Designing a minibinder for Rpo11

The target is Rpo11, a subunit of DNA-directed RNA polymerase. The binding site is a largely hydrophobic stretch along its helices, bordered by strands, loops and charged side chains.

Target sequence: MNRTMNIEIIKSDKNEMELKLDNLTIAEILRVYLNNQGIKFAAWRKEHPDKPIIFRVESSGKTVKKAINEAINLMKKDCDSLLKVLK

The starting design is a helical minibinder of 94 residues: SSSKKTRKALEEGSDEFLKILRKKLKKLFKKLRKLEKNGDPDSEEYQKLYAELRAEVKGMVKMEKSFLKELEKQVLGVDSEDDIKEAIKEIIKD

The two are predicted to dock like this:
């Protein structure tokens, strides 16, 4: 069953971004992949259980968009490898 | 058995997505391991639990892929399947 994935950009700059996310598991996955790639800062907070998660990313050396694109590619690779394990 | 082999691969894999998955599915893994120790992994009970594990993992992969498409759309400005494929190819080449 598909759930609606809502992402809203609150703030976007070359080396800084804030997103609203609506799923805690997704936020944690993104946090882990960004930090494993050596991002300057990646963390989320959920101040109220009925409000969106605020995800903040800061980069140095590379842009946040490039860092997120690299994280996406790694997550896709791991998803595809996982599906192969399930055969 | 093939199901036991797959259960081991899912539980022992080192990638970060698997680590998060294992936390959410800890009880299923424990039940499957227990039946493997005490019984036949080809039993009806084992295969029902394995089917549940398989469905949960596939559901989480589907959710993650949906999230990644939305990230590409909102953050990278890519919003069609053809444009996504071409954008990914160009980024990979660089």

All structures and changes in binding here are computed rather than measured. Each variant is built from and compared with the reference, the best design so far. Mutations are always in the binder.

Is binding to the target worse or better with Val75Ile? Prediction: neither, it is about unchanged. In the binder's third helix, valine rests against target Met17 and Ile68. Isoleucine keeps both and reaches target Lys65, so there seems to be room for an extra carbon but little reward.

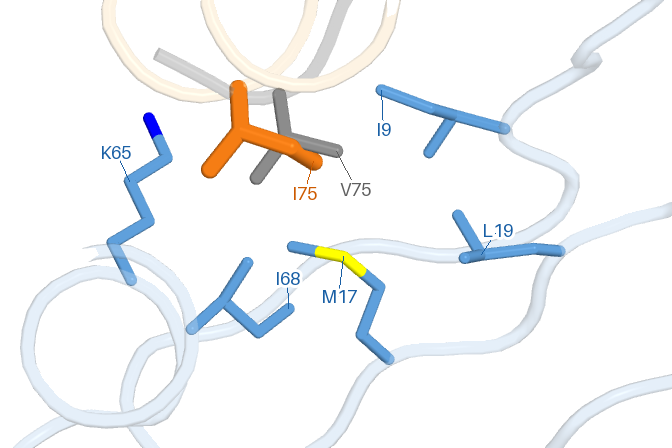
Val75Ile near target Met17, Lys65 and Ile68, with the old side chain gray, the new one orange and target residues blue. In every panel, a dashed line is a polar contact in that particular model; only those that persist from model to model count as bonds in the text.

Do Arg54Met, Phe67Leu and Val75Ala together make the binder stickier? Prediction: no, far less sticky. Along the third helix, Met54 cannot make arginine's hydrogen bond to the backbone of target Leu86. Leu67 keeps target Ile7 and Ile26 but loses Met5 and Leu30, and Ala75 loses target Ile68. Thinner hydrophobic packing is a plausible cause, though no single mutation can be blamed.

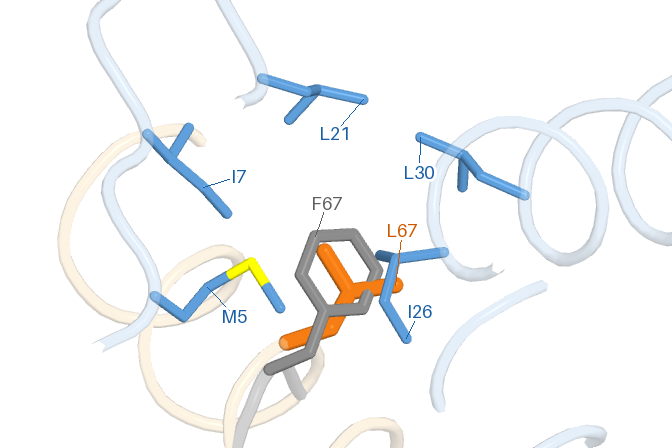
Phe67Leu among target Met5, Ile7, Ile26 and Leu30.

Does Leu10Arg compromise binding relative to the reference? Prediction: yes, severely. Leucine in the first helix lies against target Leu82, Val85 and Leu86. Arginine leaves this patch and ends up near target Lys77, another positive charge, while binder Thr6 loses its hold too. The greasy patch probably suits a charged side chain poorly.

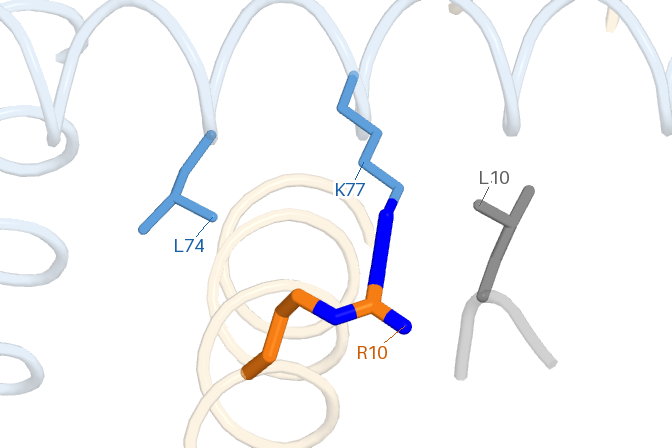
Leu10Arg near target Leu74 and Lys77, with the old binder laid onto the new pose.

Would you expect Lys58Arg, Met63Gln and Glu72Gln to help the binder engage the target? Prediction: yes, they should help. All sit in the third helix. Arg58 touches target Leu86 as lysine did, and Gln63 gives up methionine's contacts with target Met5 and Ile26. Gln72 trades a salt bridge to target Lys76 for hydrogen bonds to Asn69, Asn73 and Lys76. An amide both donates and accepts hydrogen bonds, which may suit this polar cluster, but the credit belongs to the set. This variant becomes the reference.

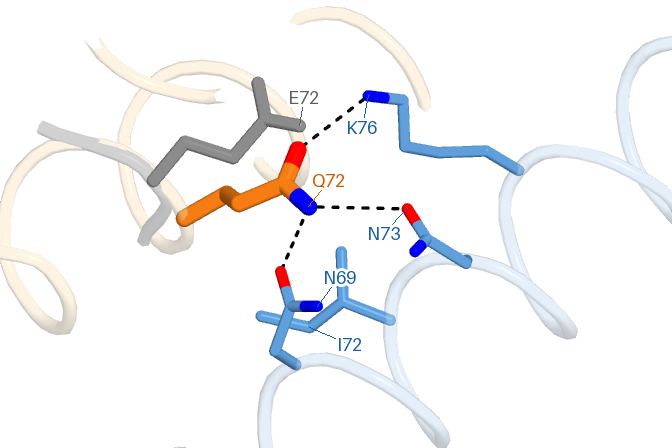
Glu72Gln beside target Asn69, Ile72, Asn73 and Lys76.

Does the Lys24Ile variant bind less well than the reference? Prediction: yes, far less well. Lysine in the second helix forms a hydrogen bond with target Thr25, which the shorter, nonpolar isoleucine hardly reaches. Binder Glu16 and Phe17 also lose some packing, so the cost may extend beyond that bond.

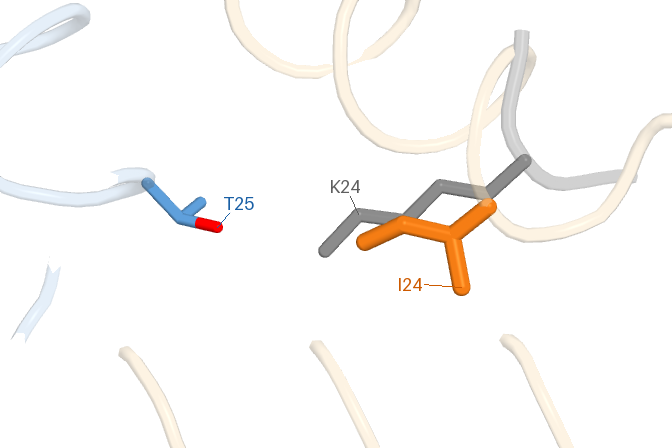
Lys24Ile next to target Thr25.

Is binding worse or better with Glu70Arg? Prediction: much the same. Glutamate in the third helix leans on target Met5 and Ile7. Arginine keeps Ile7 and donates a hydrogen bond to the Met5 backbone. With no charged partner in either case, the sign of the charge appears to matter little.

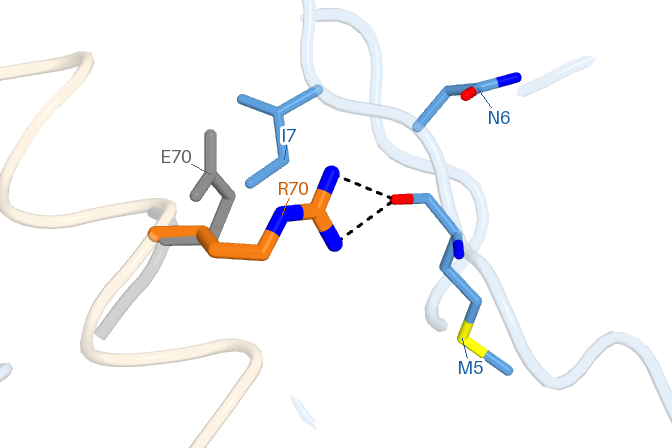
Glu70Arg beside target Met5, Asn6 and Ile7.

Does Asp15Glu make the binder stickier? Prediction: no, about equally sticky. Aspartate, in the loop before the second helix, touches the similarly negative target Asp78, whereas glutamate has no stable partner. Any relief from repulsion seems too small to matter, or is offset by the lost contact.

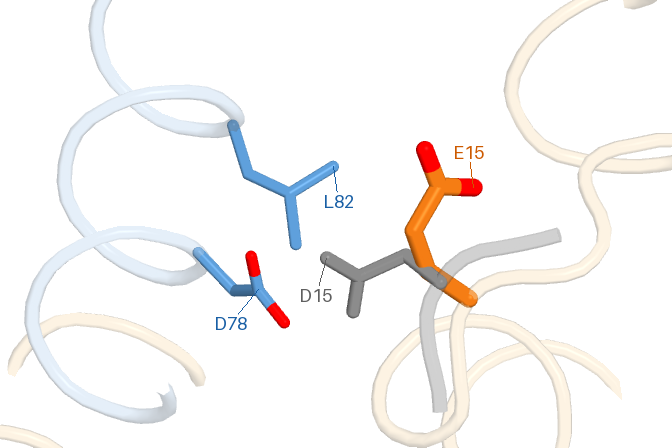
Asp15Glu near target Asp78 and Leu82.

Does Gln74Ile compromise binding? Prediction: no, it roughly matches the reference. Near the end of the third helix, glutamine touches target Ile7. Isoleucine adds target Ile9, but binder Glu70 loses its contact with Ile7. More hydrophobic surface against this strand brings no evident gain.

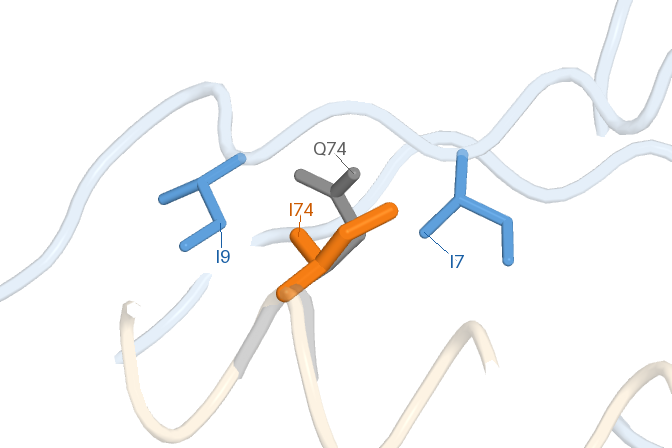
Gln74Ile against target Ile7 and Ile9.

Would you expect Val61Gly, Lys65Arg and Phe67Gln to help engagement? Prediction: no, they should hinder it greatly. In the third helix, glycine all but abandons target Cys79, Leu82 and Leu83. Arg65 preserves the salt bridge to target Asp80 but approaches the positive Lys76. Gln67 forms a hydrogen bond with target Asn23 while losing Ile7, Leu21 and Ile26. Stripping away hydrophobic side chains probably hurts, and glycine may also loosen the helix, though these effects cannot be separated.

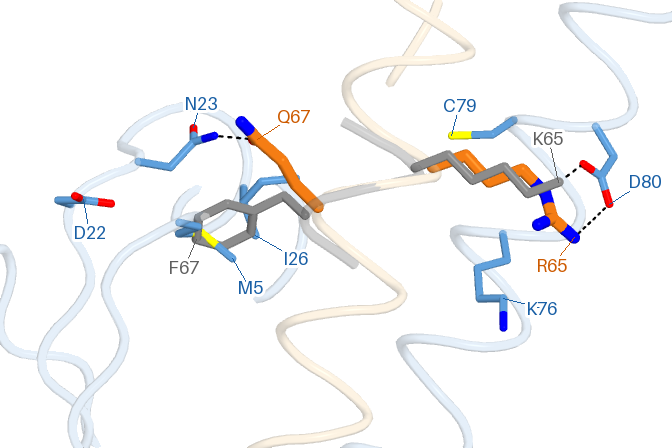
Phe67Gln and Lys65Arg with target Met5, Asn23, Ile26, Lys76 and Asp80.

Does the Leu68Phe variant bind less well than the reference? Prediction: yes, by a wide margin. Leucine in the third helix fits among target Ile26, Ile72, Met75 and Lys76. Phenylalanine loses Lys76 and reaches Ile29 and Leu30, while binder Phe17 loses target Ile26 and Met75. The larger ring may be crowding its neighbour out of a shared pocket.

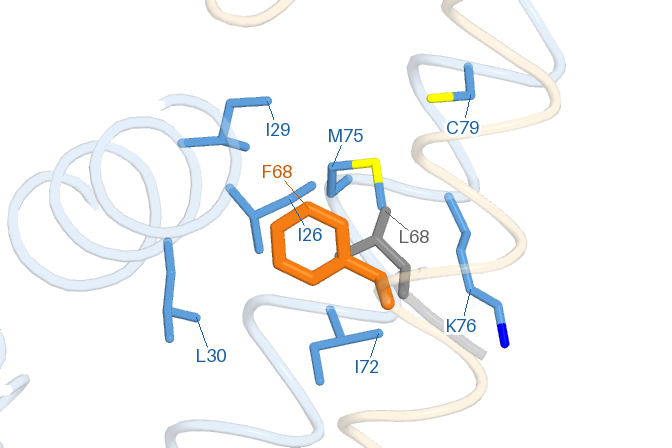
Leu68Phe among target Ile26, Ile29, Leu30, Ile72 and Met75.

Is binding worse or better with Leu10Asn, Arg54Ile and Gln74Leu? Prediction: much worse. Asn10 gives up leucine's contact with target Leu86. Ile54 touches that residue but cannot bond to its backbone. Leu74 extends from target Ile7 to Glu8 and Ile9. The result fits a need for a nonpolar residue at binder position 10, without isolating it.

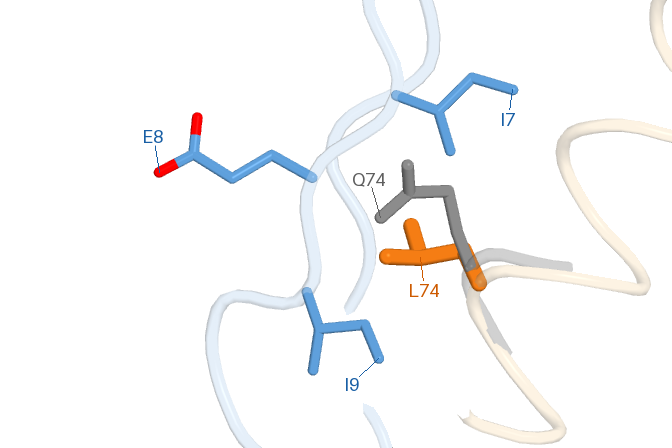
Gln74Leu along target Ile7, Glu8 and Ile9.

Does Arg58Gln make the binder stickier? Prediction: no, about as sticky as before. Both side chains rest on target Leu86, so the positive charge seems dispensable. This suggests that arginine here was not the main source of the earlier gain.

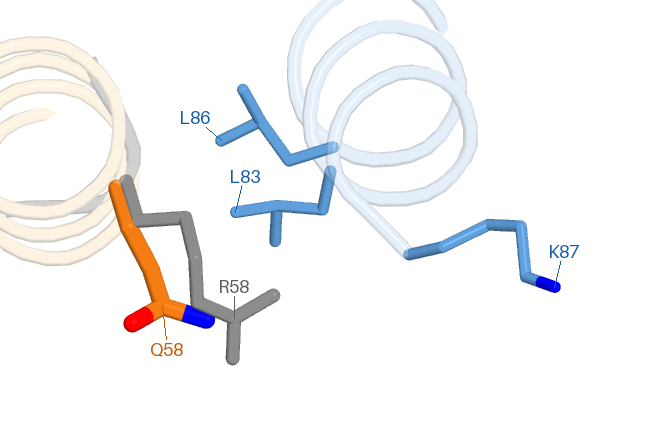
Arg58Gln near target Leu83, Leu86 and Lys87.

Do Ser66Phe, Leu68Tyr and Gln72Asn compromise binding? Prediction: yes, heavily. In the third helix, position 66 only grazes the target, before and after. Tyr68 loses target Ile26, and binder Phe17 again loses target Ile26 and Met75. The shorter Asn72 drops glutamine's hydrogen bonds to target Asn69, Asn73 and Lys76. Either the ring at 68 or the missing bonds could account for much of the decline.

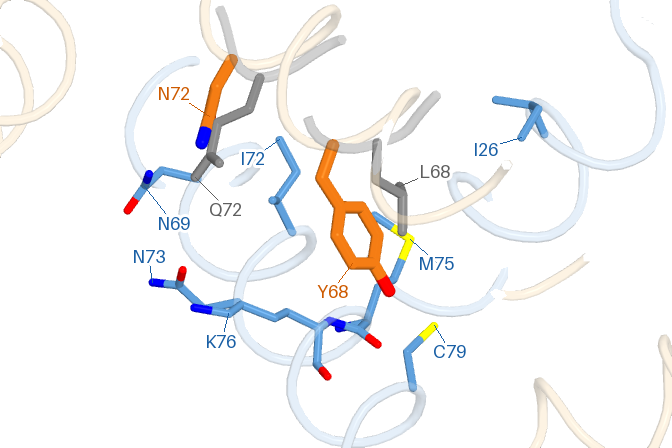
Leu68Tyr and Gln72Asn with target Ile26, Asn69, Asn73, Met75 and Lys76.

Would you expect Ile92Glu to help the binder engage the target? Prediction: yes, it should help. Isoleucine in the fourth helix has no lasting contact with the target. Glutamate lies against target Lys66 and forms a salt bridge with it, while binder Ile91 lets go of that lysine. Pairing opposite charges at this edge likely explains the gain. The variant becomes the reference.

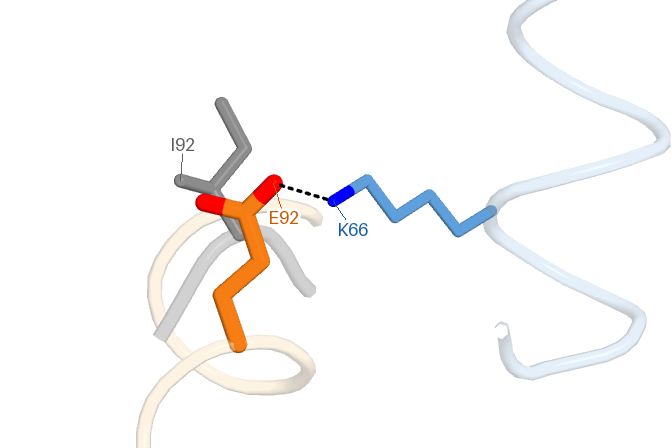
Ile92Glu beside target Lys66.

Does the variant with Phe17Tyr, Val61Gln and Glu92Leu bind less well? Prediction: yes, far less well. In the second helix, Tyr17 loses phenylalanine's contacts with target Ile26 and Leu82. Gln61 still meets target Cys79, Leu82 and Leu83, but puts a polar amide on that hydrophobic surface. Leu92 removes the salt bridge to target Lys66. Each could contribute.

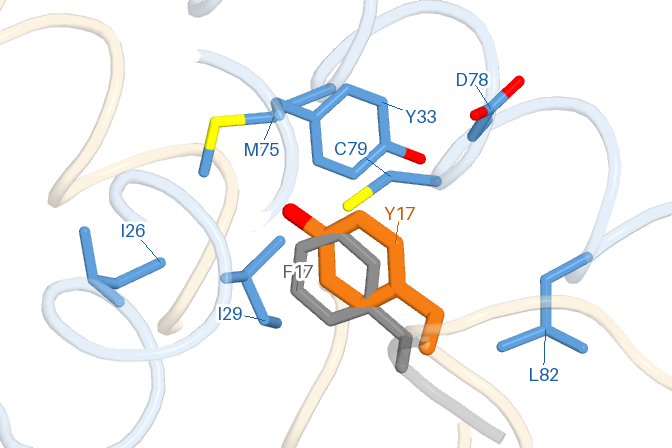
Phe17Tyr among target Ile26, Ile29, Met75, Cys79 and Leu82.

Is binding worse or better with Glu16Leu, Arg54Leu and Glu64Ser? Prediction: worse. Leu16, in the second helix, keeps target Val32 and Tyr33 but swaps Ile29 for Asn36. Leu54 loses the backbone bond to target Leu86. In the third helix, Ser64 loses glutamate's hydrogen bond to target Asn23 and most of its packing on Thr25 and Ile26. These losses may add up, though their shares are unknown.

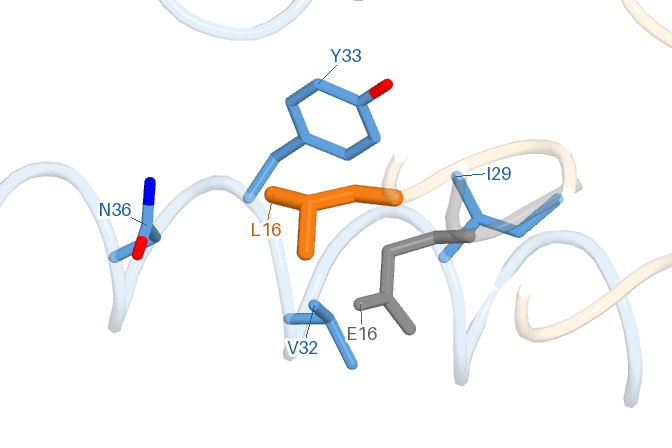
Glu16Leu near target Ile29, Val32, Tyr33 and Asn36.

Does Glu70Gln make the binder stickier? Prediction: no, about equally sticky. Glutamine covers target Met5 and Ile7 just as glutamate does. As with arginine, charge seems unimportant here.

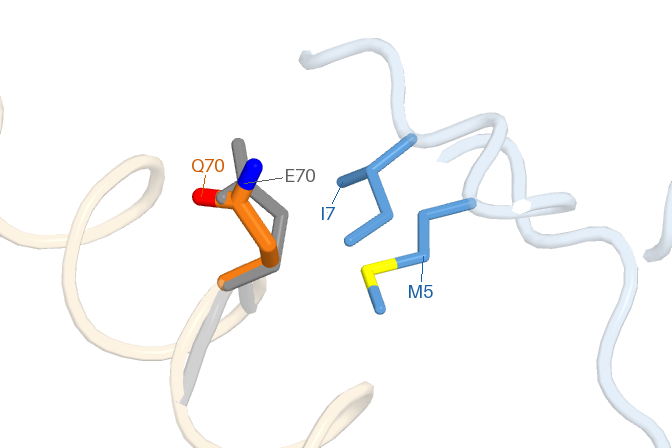
Glu70Gln against target Met5 and Ile7.

Does Phe17Trp compromise binding? Prediction: no, it is about level with the reference. Tryptophan retains phenylalanine's contacts with target Ile26, Ile29, Met75, Asp78, Cys79 and Leu82, and adds a hydrogen bond to the Met75 backbone. Binder Leu10 and Arg54 lose packing on target Leu86, perhaps cancelling any benefit. The reference stays.

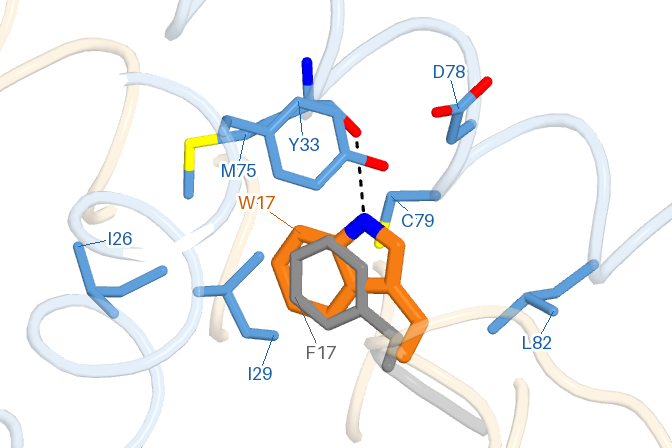
Phe17Trp among target Ile26, Ile29, Met75, Cys79 and Leu82.

The best design overall carries Lys58Arg, Met63Gln, Glu72Gln and Ile92Glu. It is predicted to bind better than the start, with a confidently modelled interface.

Final sequence: SSSKKTRKALEEGSDEFLKILRKKLKKLFKKLRKLEKNGDPDSEEYQKLYAELRAEVRGMVKQEKSFLKELQKQVLGVDSEDDIKEAIKEIEKD

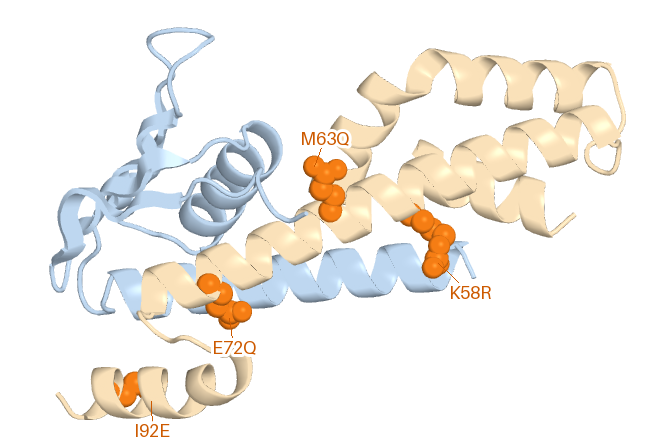
The whole final complex, with the target pale blue, the binder pale orange and side chains that differ from the start as orange spheres.

The predictions favor a well-fitted hydrophobic core. On the binder, that means leucine at 10 against target Leu86, phenylalanine or tryptophan at 17 between the target's helices, and leucine at 68 beside target Ile26 and Met75. Binder Val61 and Phe67 also look worth keeping, although they change only alongside other mutations.

Around this core, the predictions favor polar side chains matched to a partner: binder Glu92 for target Lys66, and Lys24, which can reach target Thr25. With less certainty, they support binder Gln72 for target Asn69, Asn73 and Lys76, Arg54 for the target's Leu86 backbone, and Glu64 for target Asn23. Binder positions 15, 58, 70, 74 and 75 tolerate the substitutions tested singly.

The predictions argue against charged or polar residues at binder position 10, aromatic rings at 68, shrinking the core side chains, and trading paired polar residues for greasy ones.